# Side-chain swaps in an antibody against a Vibrio DUF2384 protein

The surface this antibody covers is mostly helical, with adjoining loops and the target's C-terminal tail. It mixes hydrophobic side chains with charged and polar ones. The target is a DUF2384 domain-containing protein from Vibrio, and the binder is an antibody Fv.

Target sequence: MDKTKQNATELLTQWGASAAQIESIFHLDSDDSLQTRVNLLFSISDCLHLLYRDENTRNRYMLAKNNGPYFEGRKPLEIIASGKMEDLTEVHARIRMMVCI

Starting Fv: VH: DVQLVESGGGLVQPGGSRKLSCAASGFTLKDSDLHWVRQAPEMGLEWVAYISSVGDKKYYGDTVKGRFTISRDNPKNTLFLQMTSLRSEDTAMYYCARQEFSISDDPSKSAYWGQGTSVTVSS VL: NIMLTQSPSSLAVSAGERVTMSCKSTQSLPEFDDARNFLAWYQQKPGQSPKLLIYWVSTRSSGVPDRFTGSGSGTDFTLTINSVQPEDLAVYYCHQADDGFTFGGGTKLEIK

In silico complex, binder last:
């Protein structure tokens, strides 16, 4: 799958993001790039495929309340919808570290 | 031959400091997330720390937070754990462990542990 | 953090016997029924580092004999060794990383 804004938008829609959340997620800070955000979103998707065999779990993960120590009952999707690069990178790292060692 | 080799352990006084190293051979660390995991004598496994592949994210277990620092030198293919304010409870075998990410269906190919280095904190 | 409780803490059996050990988590993560699809089991033989044995609850890591089976869902998980061999002498740990990064306390398997 090509890592484009259009394909990342389809991914976010599949996760249950609203149009307003998608607009916020692609809001660029002065020094970041759209491609960096797109790559991080697809990396999250790839990690979810390694973490959860069940497709329904993968599709619901980002929209579900997460009681983990970082997430603290928040929805991962709501965190990344802040539009801050640091929130996107933090969520990405917290999901990545969950893959087995 | 793929190896992770820990070093830098030994006997340390309480309150002391020690820097552990984990050197990779047969593969490059730059694409891997890395962990330290420890095991006290006759006890279970305890996660210690995590560092992302580029080093921008670092997380620590509650028992070591504020005392231990994880770092990496990707050009030298090496992971570190700087330990300070050591206590007797820090006595353990320390393992480094690798996560390498892939779209493949087999996450077990991403998993690799070193053989460990022993740290003893005793007066 | 989610705690993992393993039982029994140790057991001793004769070669050829069937062994079952348990791992129970204190809560599910995320907030829905199937939060523990990625639960792993590690085997640590004496003097060795841990090795990944089973991931995704029931999938054997490459090279793991089919006498090892994992099962479970929700908060209750089981590792079964259908016909124990002498080389299976080890401590077995369950592991999860959905909430924190935690291991169970281990189940020590001894062979008579």
């Amino acid at each position: 799958m090509d890592k484009t804004k259009q394909n990342a938008t389809e991914l976010l829609t599949q996760w249950g993001a609203s149009a307003a959340q998608i607009e916020s997620i692609f809001h660029l800070d002065s020094d970041d790039s759209l491609q960096t955000r797109v790559n991080l979103l697809f990396s999250i998707s790839d990690c979810l495929h390694l973490l959860y065999r069940d497709e329904n779990t993968r599709n619901r993960y980002m929209l579900a309340k997460n009681n983990g120590p970082y997430f603290e009952g928040r929805k991962p999707l709501e965190i990344i919808a802040s539009g801050k690069m640091e929130d996107l990178t933090e969520v990405h790292a917290r999901i990545r570290m969950m893959v087995c060692i | 031959d793929v190896q992770l080799v820990e070093s830098g352990g030994g006997l340390v006084q309480p309150g002391g400091s020690r820097k552990l190293s984990c050197a990779a051979s047969g593969f490059t660390l730059k694409d891997s997330d890395l962990h330290w995991v420890r095991q006290a004598p006759e006890m279970g496994l305890e996660w210690v720390a995590y560092i992302s592949s580029v080093g921008d994210k670092k997380y620590y277990g509650d028992t070591v937070k504020g005392r231990f620092t994880i770092s990496r030198d990707n050009p030298k293919n090496t992971l570190f754990l700087q330990m300070t304010s050591l206590r007797s409870e820090d006595t353990a075998m320390y393992y480094c462990a690798r996560q390498e990410f892939s779209i493949s269906d087999d996450p077990s190919k991403s998993a690799y542990w070193g053989q460990g280095t022993s740290v003893t904190v005793s007066s | 953090n989610i705690m993992l409780t393993q039982s029994p803490s140790s057991l001793a059996v004769s070669a050829g016997e069937r062994v079952t050990m348990s791992c129970k988590s204190t809560q599910s993560l995320p907030e829905f029924d199937d939060a523990r699809n990625f639960l792993a089991w590690y085997q640590q033989k004496p003097g060795q580092s841990p090795k990944l044995l089973i991931y995704w609850v029931s999938t054997r890591s490459s090279g793991v004999p089919d006498r090892f089976t994992g099962s479970g869902s929700g908060t209750d998980f089981t590792l079964t060794i259908n016909s124990v061999q002498p080389e299976d002498l080890a401590v077995y740990y369950c592991h999860q990383a959905d909430d924190g990064f935690t291991f169970g306390g281990g189940t020590k398997l001894e062979i008579k």

All structures and binding outcomes here are computed, and none is measured. Antibody residues carry H: or L: for the heavy or light chain, numbered sequentially along each, while target residues have no prefix. Each candidate makes a swap in the current lead, the best design so far, and is compared with it.

## H:H35Y

With H:H35Y, binding is predicted to deteriorate. In CDR-H1, H:H35 rests against I101, the target's last residue, whereas tyrosine only grazes it. The pose shifts: L:H95 reaches I101, but H:W47 leaves M97, H:A111 leaves I101, and H:Q99 loses its hydrogen bond to the V99 backbone. The larger ring probably does not fit.

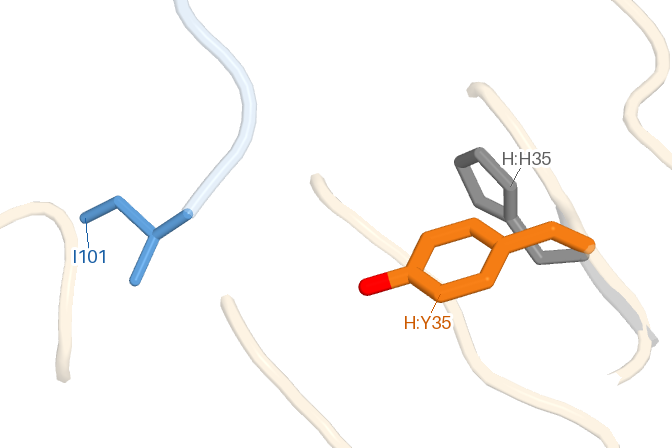
H:H35Y near I101, with the old binder laid onto the new pose, the old side chain gray, the new one orange and the target blue. The close-ups each come from a single predicted structure, whose polar contacts are dashed; the text goes by what most predictions agree on, which may be fewer bonds.

## L:F38V

L:F38V is predicted to be strongly affinity-reducing. The CDR-L1 phenylalanine lies against L51, and with valine the complex cannot be modelled reliably. A short, branched side chain may be unable to reach this hydrophobic patch.

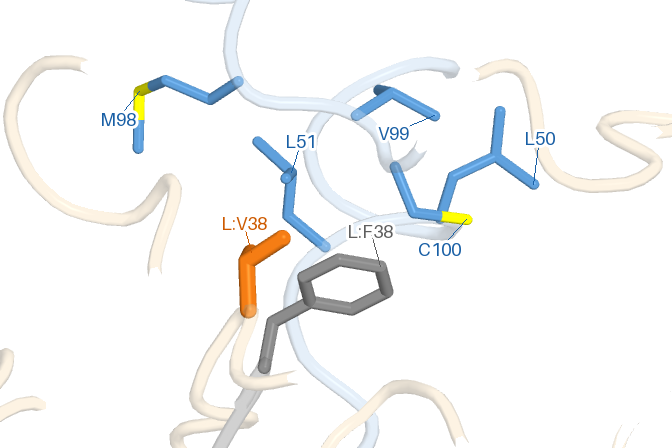
L:F38V laid onto the earlier pose, near L50, L51 and M98.

## L:F32A

In the model, L:F32A seems highly unfavorable to binding. This CDR-L1 ring spans T57, R60, Y61 and A64, a surface that a methyl group could hardly cover. That is the likely cost, although the candidate yields no dependable pose to inspect.

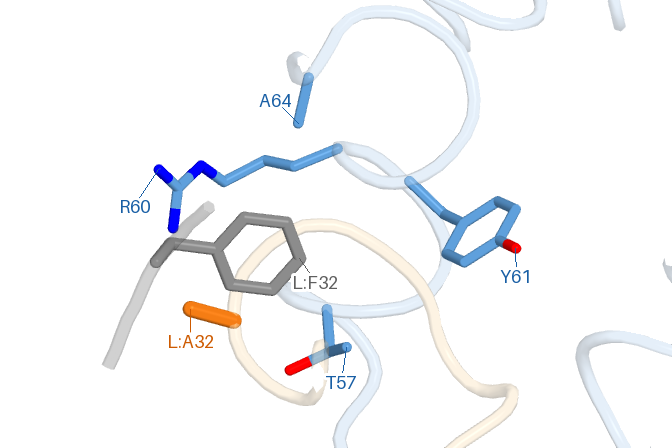
L:F32A laid onto the earlier pose, beside T57, R60, Y61 and A64.

## L:F101H

The predicted consequence of L:F101H for complex formation is a large gain. In CDR-L3, phenylalanine touches I101. Histidine keeps that contact, also meets M97 and hydrogen-bonds to its backbone. Elsewhere, H:Y50 gains contact with A93, L:D33 with T57 and L:L52 with C100. A compact polar ring plausibly suits a spot where backbone is exposed among hydrophobic side chains. This candidate becomes the current lead.

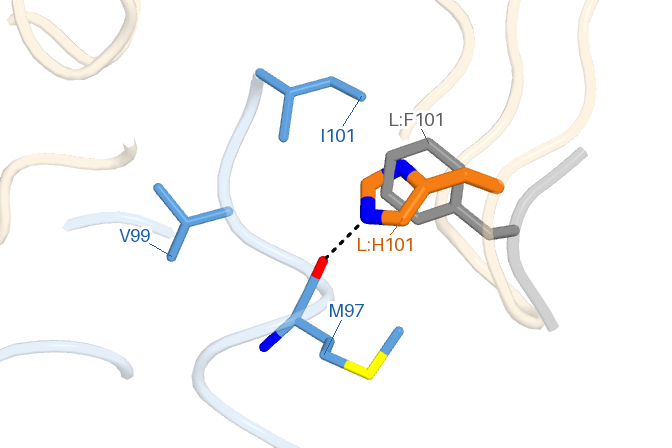
L:F101H with M97, V99 and I101.

## L:D99N

After L:D99N, modelled binding deteriorates. Aspartate and asparagine both lean on P69 from CDR-L3, so the contacts do not explain the loss. The current lead keeps its aspartate.

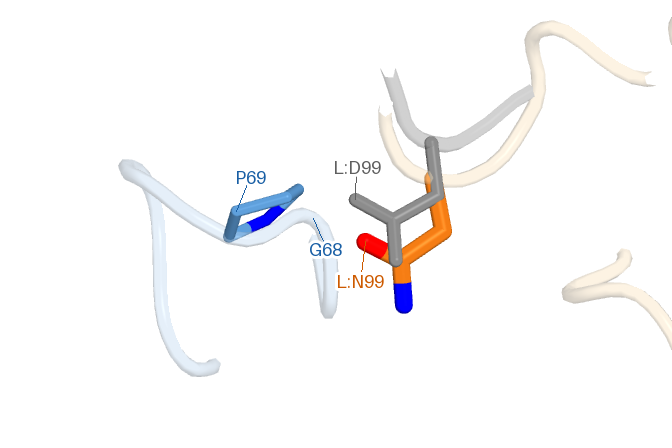
L:D99N beside G68 and P69.

## H:G55D

For the H:G55D candidate, binding is expected to weaken. The CDR-H2 glycine has no consistent contact, and aspartate only brushes L40, T89 and H92. Its neighbors trade partners: H:S53 gains a hydrogen bond to R96 and H:V54 meets H92, but H:K57 loses its hydrogen bond to T89, as does H:Q99 to the R96 backbone. The loop may need glycine's flexibility.

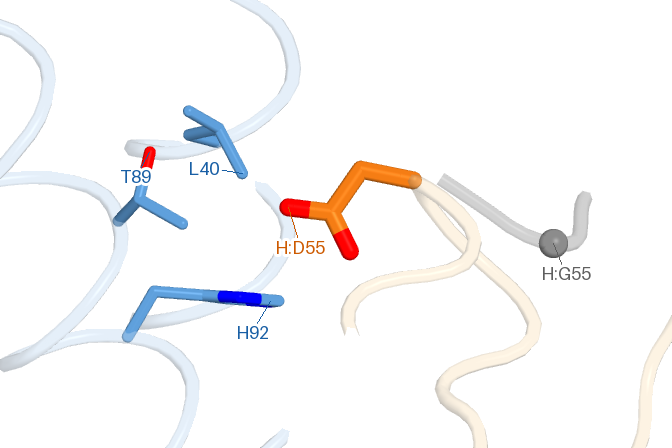
H:G55D near L40, T89 and H92, with the old binder laid onto the new pose.

## L:D33L

L:D33L is computed to be affinity-enhancing. The CDR-L1 aspartate sits against T57 and R60, with a hydrogen bond to the first and a salt bridge to the second. Leucine gives up both polar interactions but still touches both residues. Charged groups pay to shed water, so nonpolar packing may be the better bargain here. The swap joins L:F101H in the current lead.

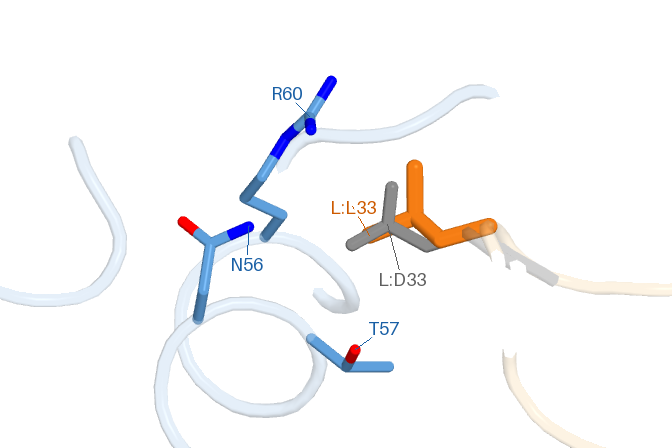
L:D33L with N56, T57 and R60.

## L:F38Y

Placed in the current lead, L:F38Y seems unfavorable to predicted binding. Either ring contacts L51, Y52 and M98, but H:S110 now loses its hydrogen bond to the C100 backbone. The added hydroxyl finds no bonding partner on the target. Together with the valine result, this suggests a site suited to a large, wholly nonpolar side chain.

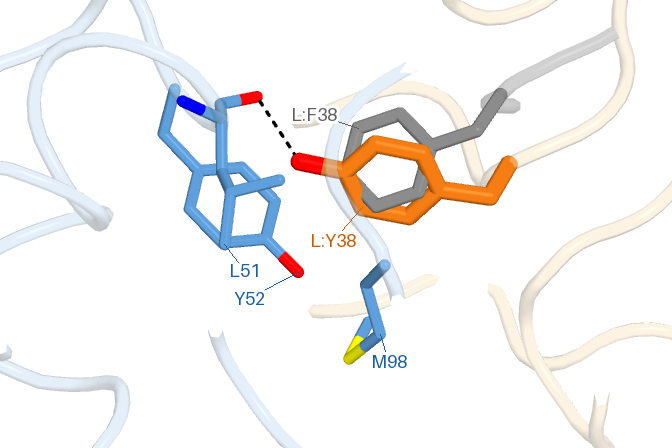
L:F38Y with L51, Y52 and M98.

## L:H101M

L:H101M brings a large predicted loss in complex formation. Methionine still touches M97 and I101 but lacks histidine's hydrogen bond to the M97 backbone. The H:S110 bond to C100 and the L:A35 contact with Y52 also go, though L:W56 reaches L50. Since phenylalanine and methionine both fare far worse than histidine, its hydrogen bond probably matters more than hydrophobic bulk.

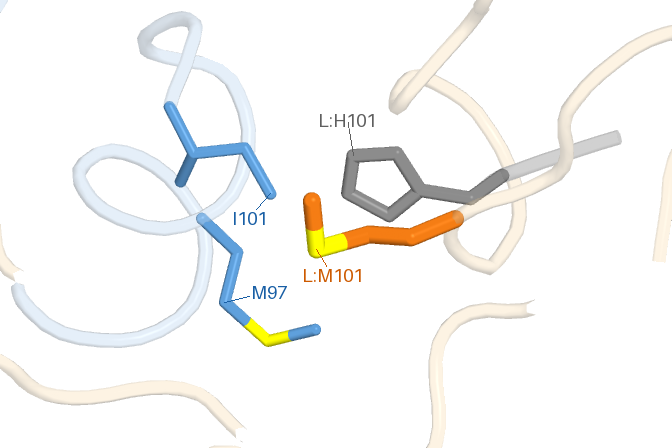
L:H101M beside M97 and I101.

## H:K57A

After H:K57A, computed binding deteriorates sharply. The CDR-H2 lysine lies along T89, E90 and A93, hydrogen-bonding to T89 and forming a salt bridge with E90. Alanine scarcely reaches T89 and A93, and the H:S110 bond to C100 disappears. Unlike L:D33L, this swap sacrifices packing along with a salt bridge, so length and charge may both count.

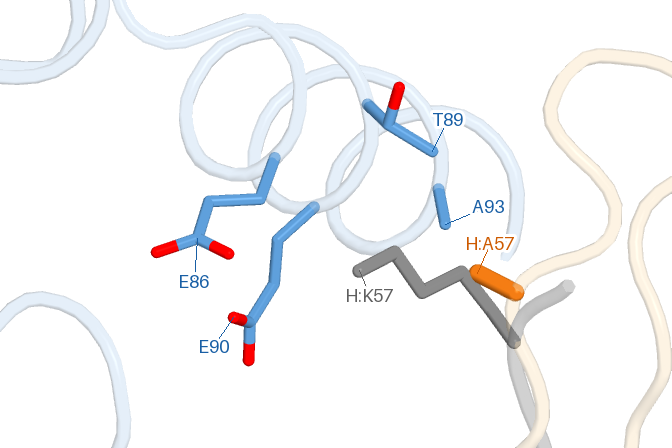
H:K57A with E86, T89, E90 and A93.

## H:F101Q

With H:F101Q, binding is predicted to fall steeply. This CDR-H3 phenylalanine nestles against C47, R96 and V99, while glutamine holds no lasting contact. Some packing appears elsewhere, but H:Q99 and H:S110 lose their bonds to the V99 and C100 backbones. The ring may brace its loop against the tail in a way a flexible amide cannot.

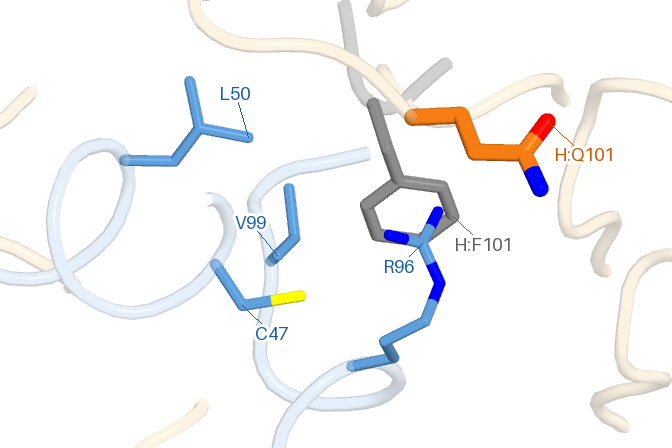
H:F101Q with C47, L50, R96 and V99.

## H:Y59W

H:Y59W is predicted to be roughly affinity-neutral. Both CDR-H2 rings cover A93, R94 and M97. Tryptophan loses tyrosine's packing and hydrogen bond with E90, while H:H35 gains contact with M97. Either these changes offset each other or aromatic coverage is what chiefly matters. The current lead retains tyrosine.

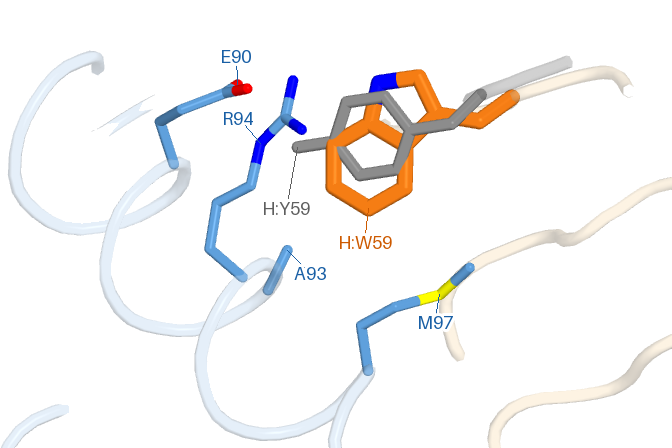
H:Y59W with E90, A93, R94 and M97.

## H:S32R

H:S32R appears highly unfavorable to modelled binding. The CDR-H1 serine just skims R96, and arginine finds no stable partner. Although H:E100 gains contacts with V99 and C100, H:F101 leaves C47 and R96, and H:Q99 loses its bond to the V99 backbone. Extra bulk, or positive charge near R96, may be disturbing CDR-H3.

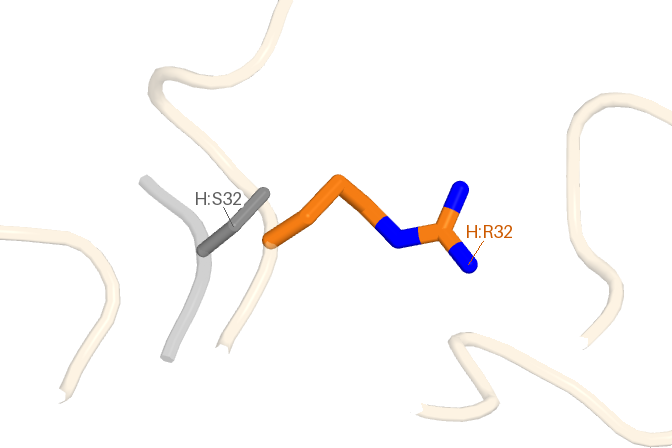
H:S32R, with no target residue close enough to be drawn.

## H:A111V

The computed effect of H:A111V on complex formation is a loss. Alanine in CDR-H3 touches I101. Valine adds C100, and L:F103 also meets I101, but C100 loses its contact with L:Y55 and its hydrogen bond from H:S110. The branched side chain may crowd the tail away from better partners.

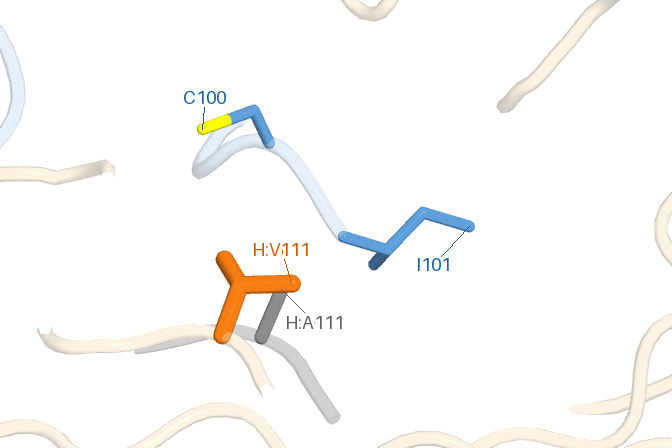
H:A111V beside C100 and I101.

## H:S110M

After H:S110M, predicted binding deteriorates greatly. The CDR-H3 serine hydrogen-bonds to the C100 backbone. Methionine removes the hydroxyl and adds length, and either could be responsible, since no trustworthy pose emerges to tell them apart.

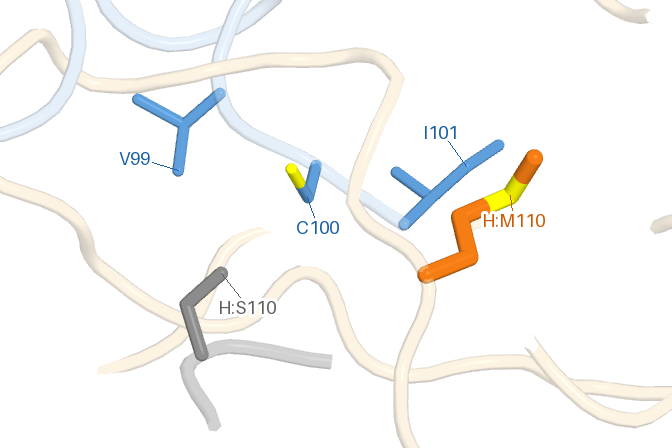
H:S110M laid onto the earlier pose, near V99, C100 and I101.

## H:Q99W

For the H:Q99W candidate, binding is expected to be far weaker. The CDR-H3 glutamine hydrogen-bonds to the backbones of R96 and V99 and touches I101. With tryptophan, the antibody's placement is uncertain. A bulky, rigid indole probably cannot reproduce the amide's bonds in this space.

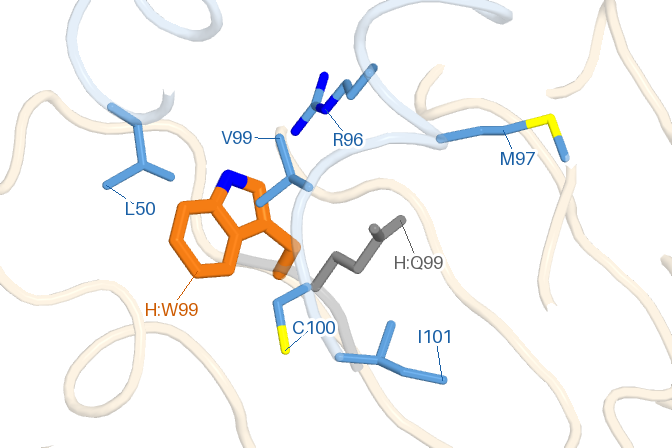
H:Q99W laid onto the earlier pose, near R96, V99 and I101.

## The final design

The best design is L:D33L + L:F101H. It is predicted to bind far better than the starting Fv, and its interface is modelled with confidence.

Final Fv: VH: DVQLVESGGGLVQPGGSRKLSCAASGFTLKDSDLHWVRQAPEMGLEWVAYISSVGDKKYYGDTVKGRFTISRDNPKNTLFLQMTSLRSEDTAMYYCARQEFSISDDPSKSAYWGQGTSVTVSS VL: NIMLTQSPSSLAVSAGERVTMSCKSTQSLPEFLDARNFLAWYQQKPGQSPKLLIYWVSTRSSGVPDRFTGSGSGTDFTLTINSVQPEDLAVYYCHQADDGHTFGGGTKLEIK

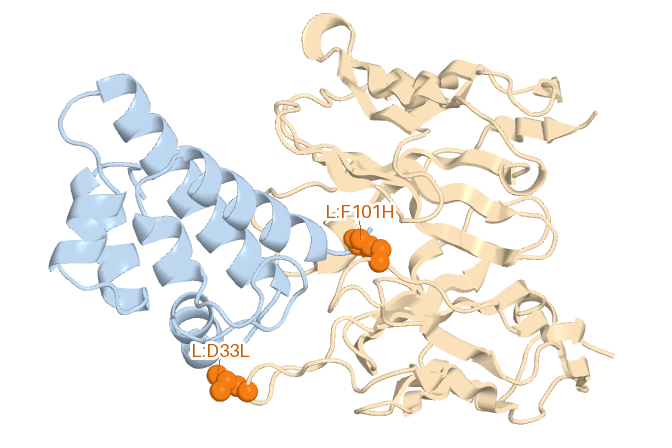
The whole final complex, with the target pale blue, the binder pale orange and L:D33L + L:F101H as orange spheres.

## What this target wants from a binder

The predictions favor gripping the target from R96 to I101 with both packing and hydrogen bonds to its backbone. Histidine at L:101, glutamine at H:99 and serine at H:110 supply such bonds, as do the untested H:W113 and L:Y42.

Around that grip, they favor phenylalanine at L:32, L:38 and H:101, leucine over aspartate at L:33, and lysine at H:57 to reach T89 and E90. H:59 accepts tyrosine or tryptophan.

They argue against shrinking the packing rings, making L:F38 or H:F101 more polar, neutralizing L:D99, and adding bulk near the tail at H:35, H:99, H:110 or H:111. Even H:S32 and H:G55, which hardly meet the target, appear best left small.